# Replacements in an antibody Fv against peptidylprolyl isomerase

The target is peptidylprolyl isomerase: MGVDLETISPGDGRTFPKKGQTCVVHYTGMLQNGRKFDSSRDRNKPFKFKIGRQEVIKGWEEGVAQMSLGQRAKLTCSPDVAYGATGHPGVIPPNATLIFDVELIRIE

The starting Fv, with its heavy (H:) and light (L:) chains each numbered sequentially, is: VH: QVQLVQSGAEVKKPGASVKVSCKASGYSKLKNSINWMRQAPGQGLEWMGWISLNNGETTYADKFQGRVTFTLDTSISTAYMELSRLRSDDTAVYYCARAQLLLSFEVLGKWGQGTLVTVSS VL: DVVMTQSPLSLPVTLGQPASISCRSSQSLLDSYGITPLHWYLQKPGQSPQLLIYLVSNRAWGVPDRFSGSGSGTDFTLKISRVEAEDVGVYYCMQNVEDPVTFGQGTKLEIK

The predicted pose of the binder on its target:
């Protein structure tokens, strides 16, 4: 249960996001069966969020905090750190495990 | 299953007010809101505005500004839409719909069953 | 306000045949974040609207793959590759680029 992080490409290993900083990422979100539900790469525009401010699902709060600058990783988010039993009606089914390919491009 | 359950049909006279409830089951810590739409008989959909389930902030479509008020009762997970100074052209089915943030965007995924409000003299 | 114009407004279709619905906006729906908040809903007889397609081309969960969306800028299309009886209803496009949120007039799909 929770978030599992698997490195695709290493970051600098030294610079980690701190609570309140803005993380700039590219991501692709998929259901466990590989179906893509969203991607910032399709828009060619990075996504920004403030870590530690509950702007994103808990799996991202915990997972991205463990990523260093420049790292690309696969985050596997169990339902309890994603959208839970509620899901996201119409997009994410109830009790879904989500897989994210996330690249931490910049910390501002 | 997430559901939005609305209050029953209402018949009102011109000049009166109506208050439609929308009970939103399913909790979300992420940004989410209740949006209100209406659909006059035989017509399309018209957006009225929204209220944040997180902090109660509201946005009203200009057409309804000054006549509509959205409120929440968080203790019973219920949003309300009150429309005042009713006219016969306010006769419509009123819908609530939940917009939830999916990381980078919000989408209206689930709609209530609708509440018919009839305004006649 | 962004005006959403659908065509056709009435679409009689033979079971098993394809259907195509056009939606045109009065201004580009590409926002400053590179997102195109153009969505499609189906309102089946006696029911509330249900999400079919979000962000132009993404099928909502549980929507059959015979439904597809495409387009960019001001011109958008919903296609049904093989119409089934359960597809009957009124189809709406909707934009959420700017307030007020606006819908197309609706396209009533019927089996002939």
């Amino acid at each position: 249960m929770g978030v599992d992080l698997e490195t695709i490409s290493p970051g600098d290993g030294r610079t980690f996001p701190k609570k309140g900083q803005t993380c700039v990422v590219h991501y692709t979100g998929m259901l466990q069966n590989g179906r893509k539900f969203d991607s910032s790469r399709d828009r060619n525009k990075p996504f920004k969020f403030k870590i530690g401010r509950q702007e994103v699902i808990k799996g991202w709060e915990e997972g991205v905090a463990q990523m260093s600058l420049g790292q690309r990783a696969k985050l596997t988010c169990s339902p309890d750190v994603a959208y839970g039993a509620t899901g996201h009606p119409g997009v994410i089914p109830p009790n879904a495990t989500l897989i994210f390919d996330v690249e931490l491009i910049r910390i501002e | 299953q997430v559901q939005l359950v609305q209050s029953g049909a209402e018949v009102k006279k011109p000049g009166a007010s109506v208050k439609v409830s929308c009970k939103a089951s399913g909790y979300s810590k992420l940004k989410n809101s209740i949006n209100w739409m209406r659909q006059a008989p035989g017509q399309g959909l018209e957006w009225m505005g929204w209220i944040s389930l997180n902090n109660g902030e509201t946005t009203y479509a200009d057409k309804f500004q000054g006549r509509v008020t959205f409120t929440l009762d968080t203790s019973i997970s219920t949003a309300y839409m009150e429309l005042s100074r009713l006219r016969s052209d306010d006769t419509a089915v009123y819908y609530c719909a939940r917009a939830q943030l999916l990381l980078s965007f919000e989408v209206l995924g689930k709609w209530g069953q609708g509440t018919l409000v009839t305004v006649s003299s | 306000d962004v005006v959403m114009t659908q065509s056709p407004l009435s679409l009689p279709v033979t079971l098993g045949q394809p259907a195509s619905i056009s939606c045109r906006s009065s201004q580009s729906l590409l926002d400053s974040y590179g997102i195109t908040p153009l969505h499609w809903y189906l309102q089946k007889p006696g029911q509330s609207p249900q999400l079919l397609i979000y962000l132009v081309s993404n099928r909502a969960w549980g929507v059959p793959d015979r439904f597809s969306g495409s387009g960019s800028g001001t011109d958008f299309t919903l296609k049904i590759s093989r119409v089934e009886a359960e597809d009957v209803g009124v189809y709406y496009c909707m934009q959420n680029v700017e307030d007020p949120v606006t819908f197309g007039q609706g396209t009533k799909l019927e089996i002939k």

All structures and effects described here come from computational prediction, and none has been measured.

## Design 1: H:L102H, H:G109I and L:Y54R

With H:L102H, H:G109I and L:Y54R, the predicted binding outlook is far poorer than for the starting Fv, our first template. In the template, H:Leu102 of CDR-H3 sits among the target's Phe37, Tyr83, His88, Val91 and Ile92 (target residues carry no prefix). Framework L:Tyr54 hydrogen-bonds to the Phe37 backbone and lies against Val91, while H:Gly109 grazes Pro89.

The variant cannot be placed reliably. Polar replacements probably suit this greasy surface badly, but their effects cannot be separated.

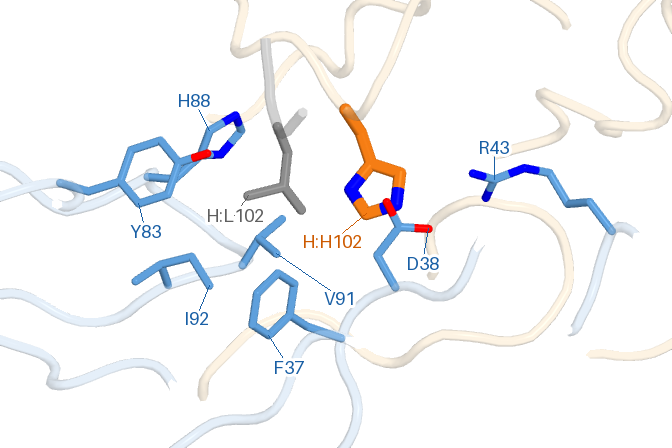
H:L102H overlaid on the template's pose near Phe37, Tyr83 and Ile92, with the old side chain gray, the new one orange and target residues blue. The close-ups each come from a single predicted structure, whose polar contacts are dashed; the text follows the consensus of the predictions, so the two can differ.

## Design 2: H:Q100L and L:A60H

Under H:Q100L and L:A60H, modelled binding is far worse. In the template, H:Gln100 rests against His88 and L:Ala60 against Gly90, and their backbones hydrogen-bond to His88 and Arg35 respectively. New side chains need not break such bonds, so steric fit may be the trouble, though there is no dependable pose to check.

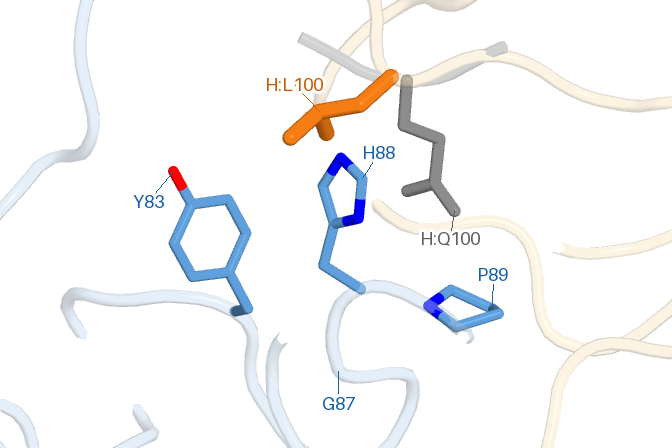
H:Q100L overlaid on the template's pose near Tyr83, His88 and Pro89.

## Design 3: H:G26S and L:W61S

Introducing H:G26S and L:W61S sharply lowers predicted affinity. L:Trp61 of CDR-L2 lies against Pro93 and shares a main-chain hydrogen bond with Gly90, whereas H:Gly26 only brushes Thr86. Serine cannot reproduce an indole's broad contact with proline, a plausible cause, although the variant's placement is uncertain and the glycine may matter too.

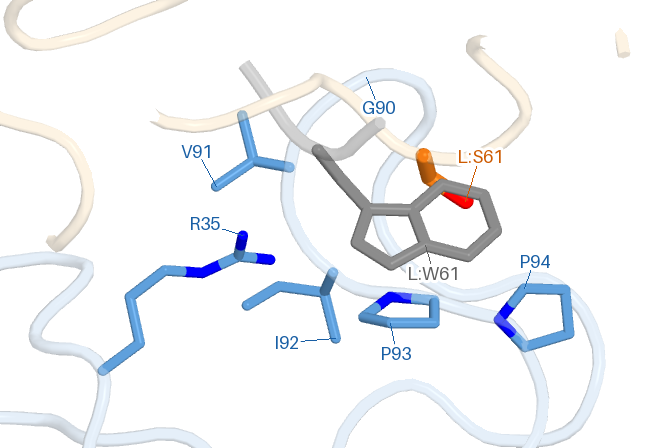
L:W61S beside Gly90, Val91 and Pro93.

## Design 4: H:L101Q and L:Y33R

Compared with the template, H:L101Q with L:Y33R is predicted to bind better. Both sites are peripheral. H:Gln101 skims Tyr83 and His88 as the leucine did, without its faint contact to Glu55, and L:Arg33, like the tyrosine, just reaches Lys45. Elsewhere, L:Ala60 loses its backbone bond to Arg35. These contacts do not explain the gain, but the design becomes the template.

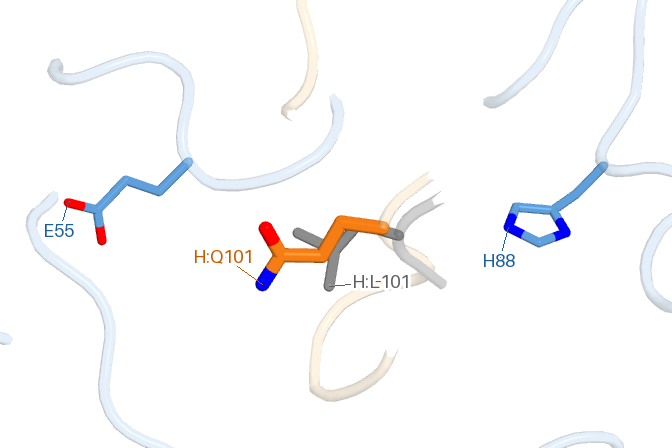
H:L101Q near Glu55 and His88.

## Design 5: L:L30V and L:D99E

Taken together, L:L30V and L:D99E appear neutral for predicted binding. These conservative replacements lie in CDR-L1 and CDR-L3, and neither position holds a lasting contact with the target before or after. The template stays.

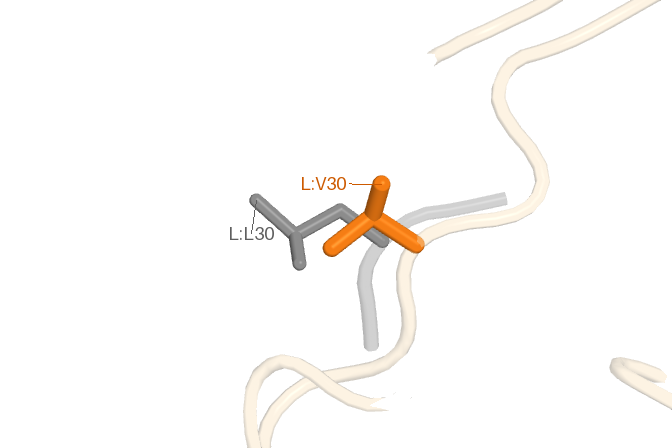
L:L30V, with no target residue near enough to draw.

## Design 6: H:S104A and H:L108I

Carrying H:S104A and H:L108I, the Fv is predicted to bind less well than the template. H:Ala104 keeps the serine's contact with Phe47 but gives up its hydrogen bonds to Tyr27, Asp38 and Arg43. Neither residue at H:108 engages the target steadily.

The surroundings shift too. New contacts form with Glu55, His88 and Arg43, while H:Leu30 leaves Val56, H:Leu103 leaves Phe100 and H:Phe105 leaves Asp38. That lost packing may account for the decline, and either replacement could cause it.

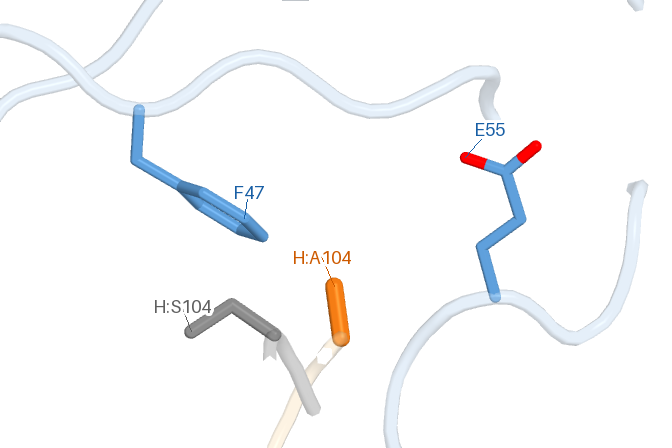
H:S104A near Phe47 and Glu55, with the template overlaid on the new pose.

## Design 7: H:S104A and H:V107L

For H:S104A paired with H:V107L, the computed binding outlook is about neutral. The same serine hydrogen bonds disappear, while H:Leu107 settles against His88, which the valine only grazed. Either the added packing offsets a loss, or the hydroxyl is worth less than its bonds suggest. Neither replacement is kept here.

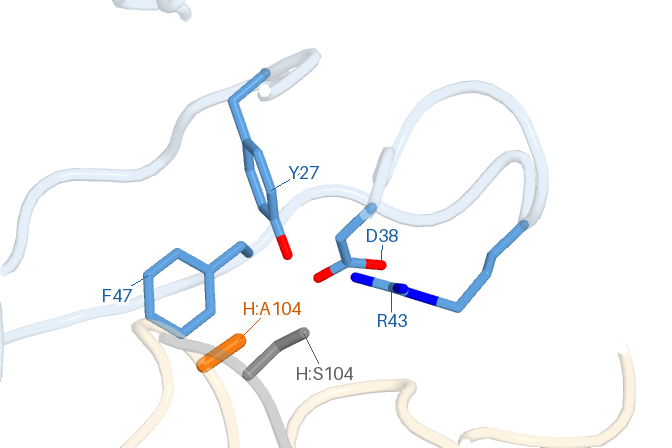
H:S104A among Tyr27, Asp38, Arg43 and Phe47.

## Design 8: H:L103Y and L:I35L

Under H:L103Y and L:I35L, predicted binding is far worse. H:Leu103 occupies the hydrophobic pocket formed by Tyr27, Val56, Trp60 and Phe100. Tyrosine retains those neighbours and adds Phe47, but H:Leu102 comes away from Ile92. Meanwhile, L:35 exchanges Arg43 for Phe47. The larger, more polar ring may disturb how CDR-H3 seats, although the light-chain replacement could contribute.

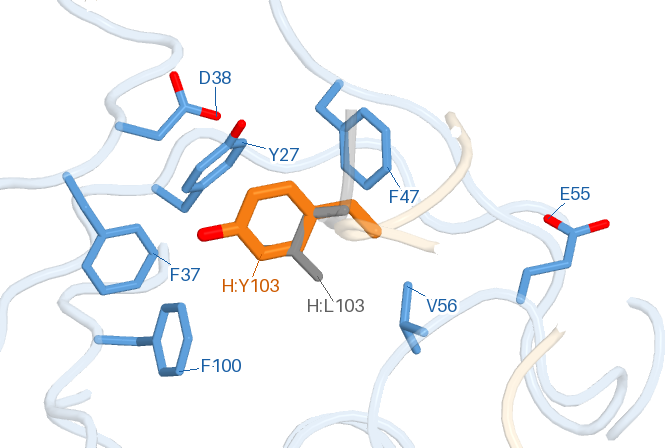
H:L103Y among Tyr27, Phe47, Val56 and Phe100.

## Design 9: H:Q101T and H:F105R

Introducing H:Q101T and H:F105R lowers expected affinity. H:Thr101 gains a backbone hydrogen bond to Tyr83, and H:Val107 now meets His88. One might expect H:Arg105 to pair with Asp38, against which the phenylalanine lay, but it finds no stable partner. H:Leu102 also loses Tyr83, and the bonds from H:Ser104 to Arg43 and L:Ser32 to Lys45 go. The losses seem to outweigh the gains.

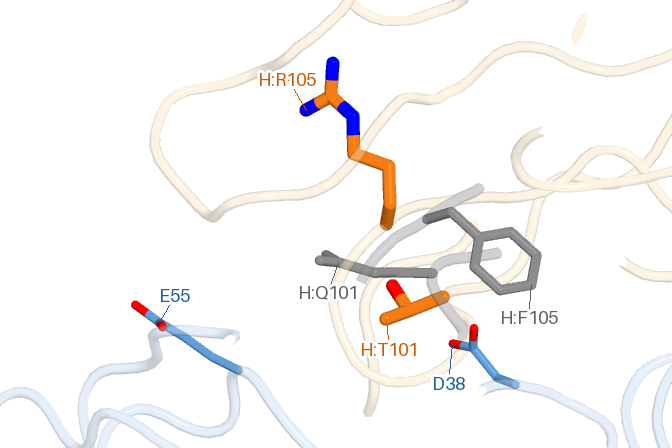
H:Q101T and H:F105R with Asp38 and Glu55.

## Design 10: H:Q101L and L:R33K

Against the template, H:Q101L with L:R33K comes out better in predicted binding, and it becomes the new template. H:Leu101 recovers its glancing contact with Glu55, and L:Lys33 remains at the edge of Lys45, so the contacts offer little explanation. With H:101 restored, however, this Fv differs from the start only by L:Y33K, which isolates lysine as preferable to tyrosine there.

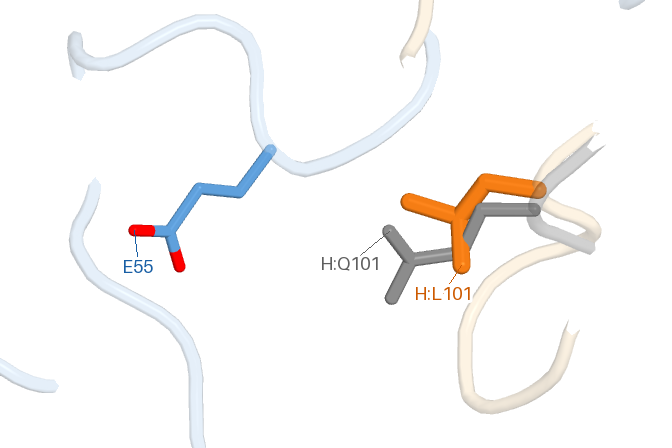
H:Q101L beside Glu55.

## Design 11: H:L103Y, L:K33Y and L:A60S

As a group, H:L103Y, L:K33Y and L:A60S strongly disfavor modelled binding. H:Tyr103 adds contact with Phe47 and a hydrogen bond to Trp60, but lacks the backbone bond to Tyr83 that leucine makes in this template. L:Ser60 gains bonds to Arg35 and Gly90, and L:Tyr33 still only brushes Lys45.

As in design 8, H:Leu102 loses Ile92, which again suggests that tyrosine fits the pocket poorly. Giving up L:Lys33 probably costs something as well.

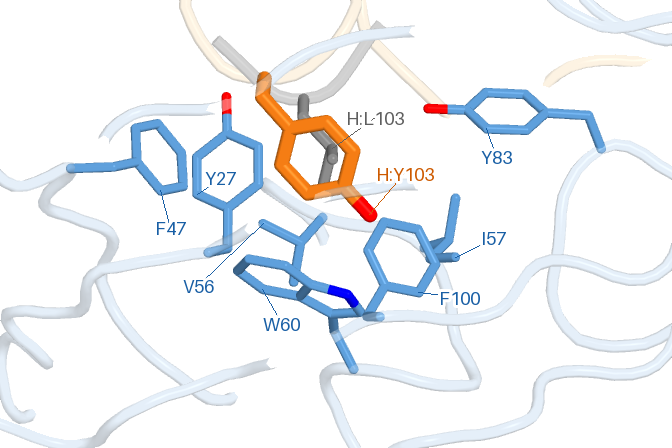
H:L103Y among Tyr27, Trp60, Tyr83 and Phe100.

## Design 12: H:L101Q, H:S104A and L:D99E

Carrying H:L101Q, H:S104A and L:D99E, the Fv improves in predicted binding and takes over as the template. H:Gln101 keeps the leucine's faint contacts, L:Glu99 has no consistent partner, and H:Ala104 again holds Phe47 without the serine's hydrogen bonds.

No new contact accounts for the gain, and no single replacement can claim it. Burying a hydroxyl costs desolvation, which may cancel the value of its bonds and let the accompanying replacements decide how alanine fares.

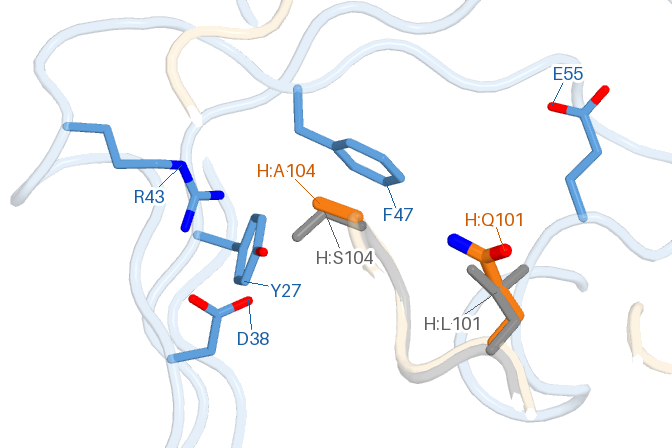
H:S104A and H:L101Q with Tyr27, Asp38, Arg43, Phe47 and Glu55.

## Design 13: H:K29P and L:I35V

With H:K29P and L:I35V, the predicted binding outlook is essentially unchanged. In CDR-H1, H:Lys29 lies against Gln54, whereas proline meets Tyr83. L:Val35 preserves the isoleucine's contact with Arg43. New hydrogen bonds from H:Tyr27 to Thr86 and H:Gln100 to Gly87 bring no evident net benefit, and the template stands.

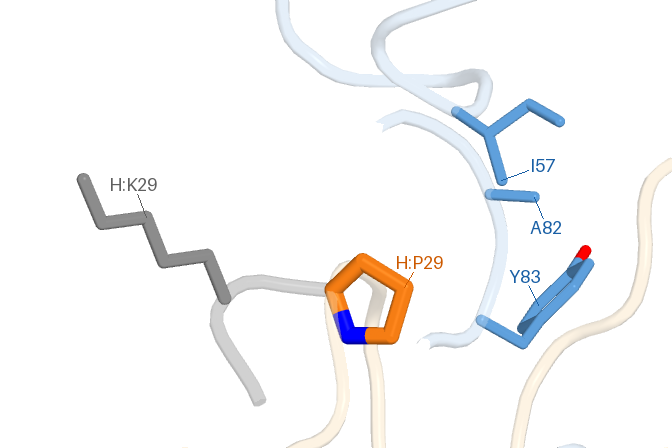
H:K29P near Ile57, Ala82 and Tyr83, with the template overlaid on the new pose.

## Design 14: H:Q100I and H:A104V

Under H:Q100I and H:A104V, computed binding is far worse. Both positions keep their partners, His88 and Phe47, and H:Tyr27 gains a backbone bond to Thr86. However, H:Leu30 loses Val56, H:Leu102 loses Val91 and H:Phe105 loses Asp38. Beta-branched side chains crowd the backbone, so either replacement may distort CDR-H3 enough to loosen the surrounding packing.

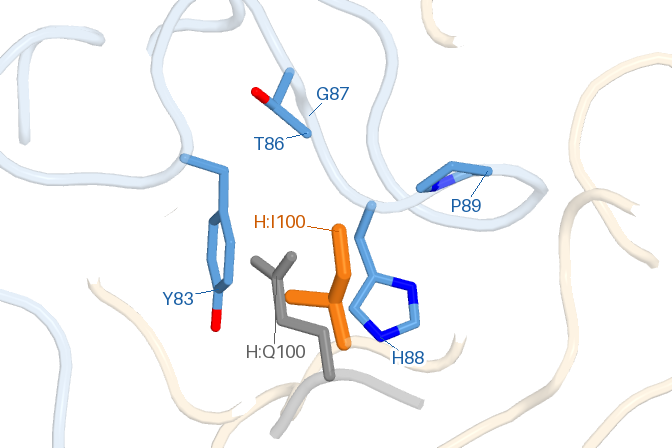
H:Q100I near Tyr83, Thr86 and His88.

## The final template and what the target wants

Design 12 is the best overall, with far better predicted binding than the start. It carries H:L101Q, H:S104A, L:Y33K and L:D99E: VH: QVQLVQSGAEVKKPGASVKVSCKASGYSKLKNSINWMRQAPGQGLEWMGWISLNNGETTYADKFQGRVTFTLDTSISTAYMELSRLRSDDTAVYYCARAQQLLAFEVLGKWGQGTLVTVSS VL: DVVMTQSPLSLPVTLGQPASISCRSSQSLLDSKGITPLHWYLQKPGQSPQLLIYLVSNRAWGVPDRFSGSGSGTDFTLKISRVEAEDVGVYYCMQNVEEPVTFGQGTKLEIK

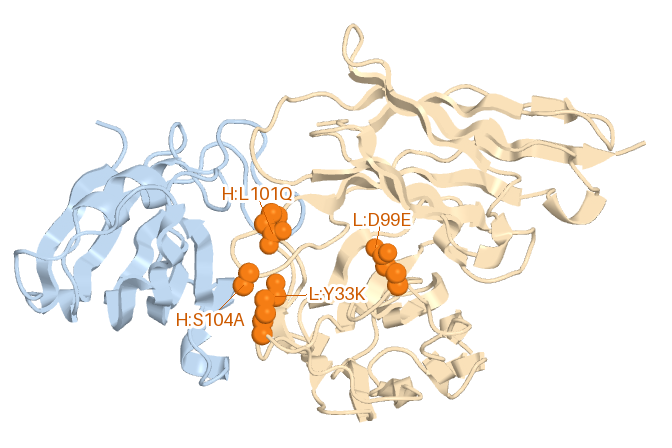
The final complex, with the target pale blue, the binder pale orange and side chains that differ from the start as orange spheres.

The predictions favor an aliphatic CDR-H3 core, with H:Leu103 in the Trp60 pocket and H:Leu102 between Phe37, Tyr83 and the loop bearing Ile92. Around it they favor keeping H:Leu30 on Val56 and Ile57, H:Gln100 on His88 and H:Phe105 on Asp38, with a small residue at H:104 whose hydroxyl is optional. On the light chain, they favor aromatic L:Tyr54 and L:Trp61 against Val91 and Pro93, a compact L:Ala60 on Gly90, and lysine over tyrosine at L:33.

Although the evidence comes from combined replacements, the predictions argue against tyrosine at H:103, histidine at H:102, branched hydrophobic residues at H:100 and removal of the aromatic rings at H:105, L:54 and L:61. Preserving the close packing of the core appears to matter more than adding hydrogen bonds.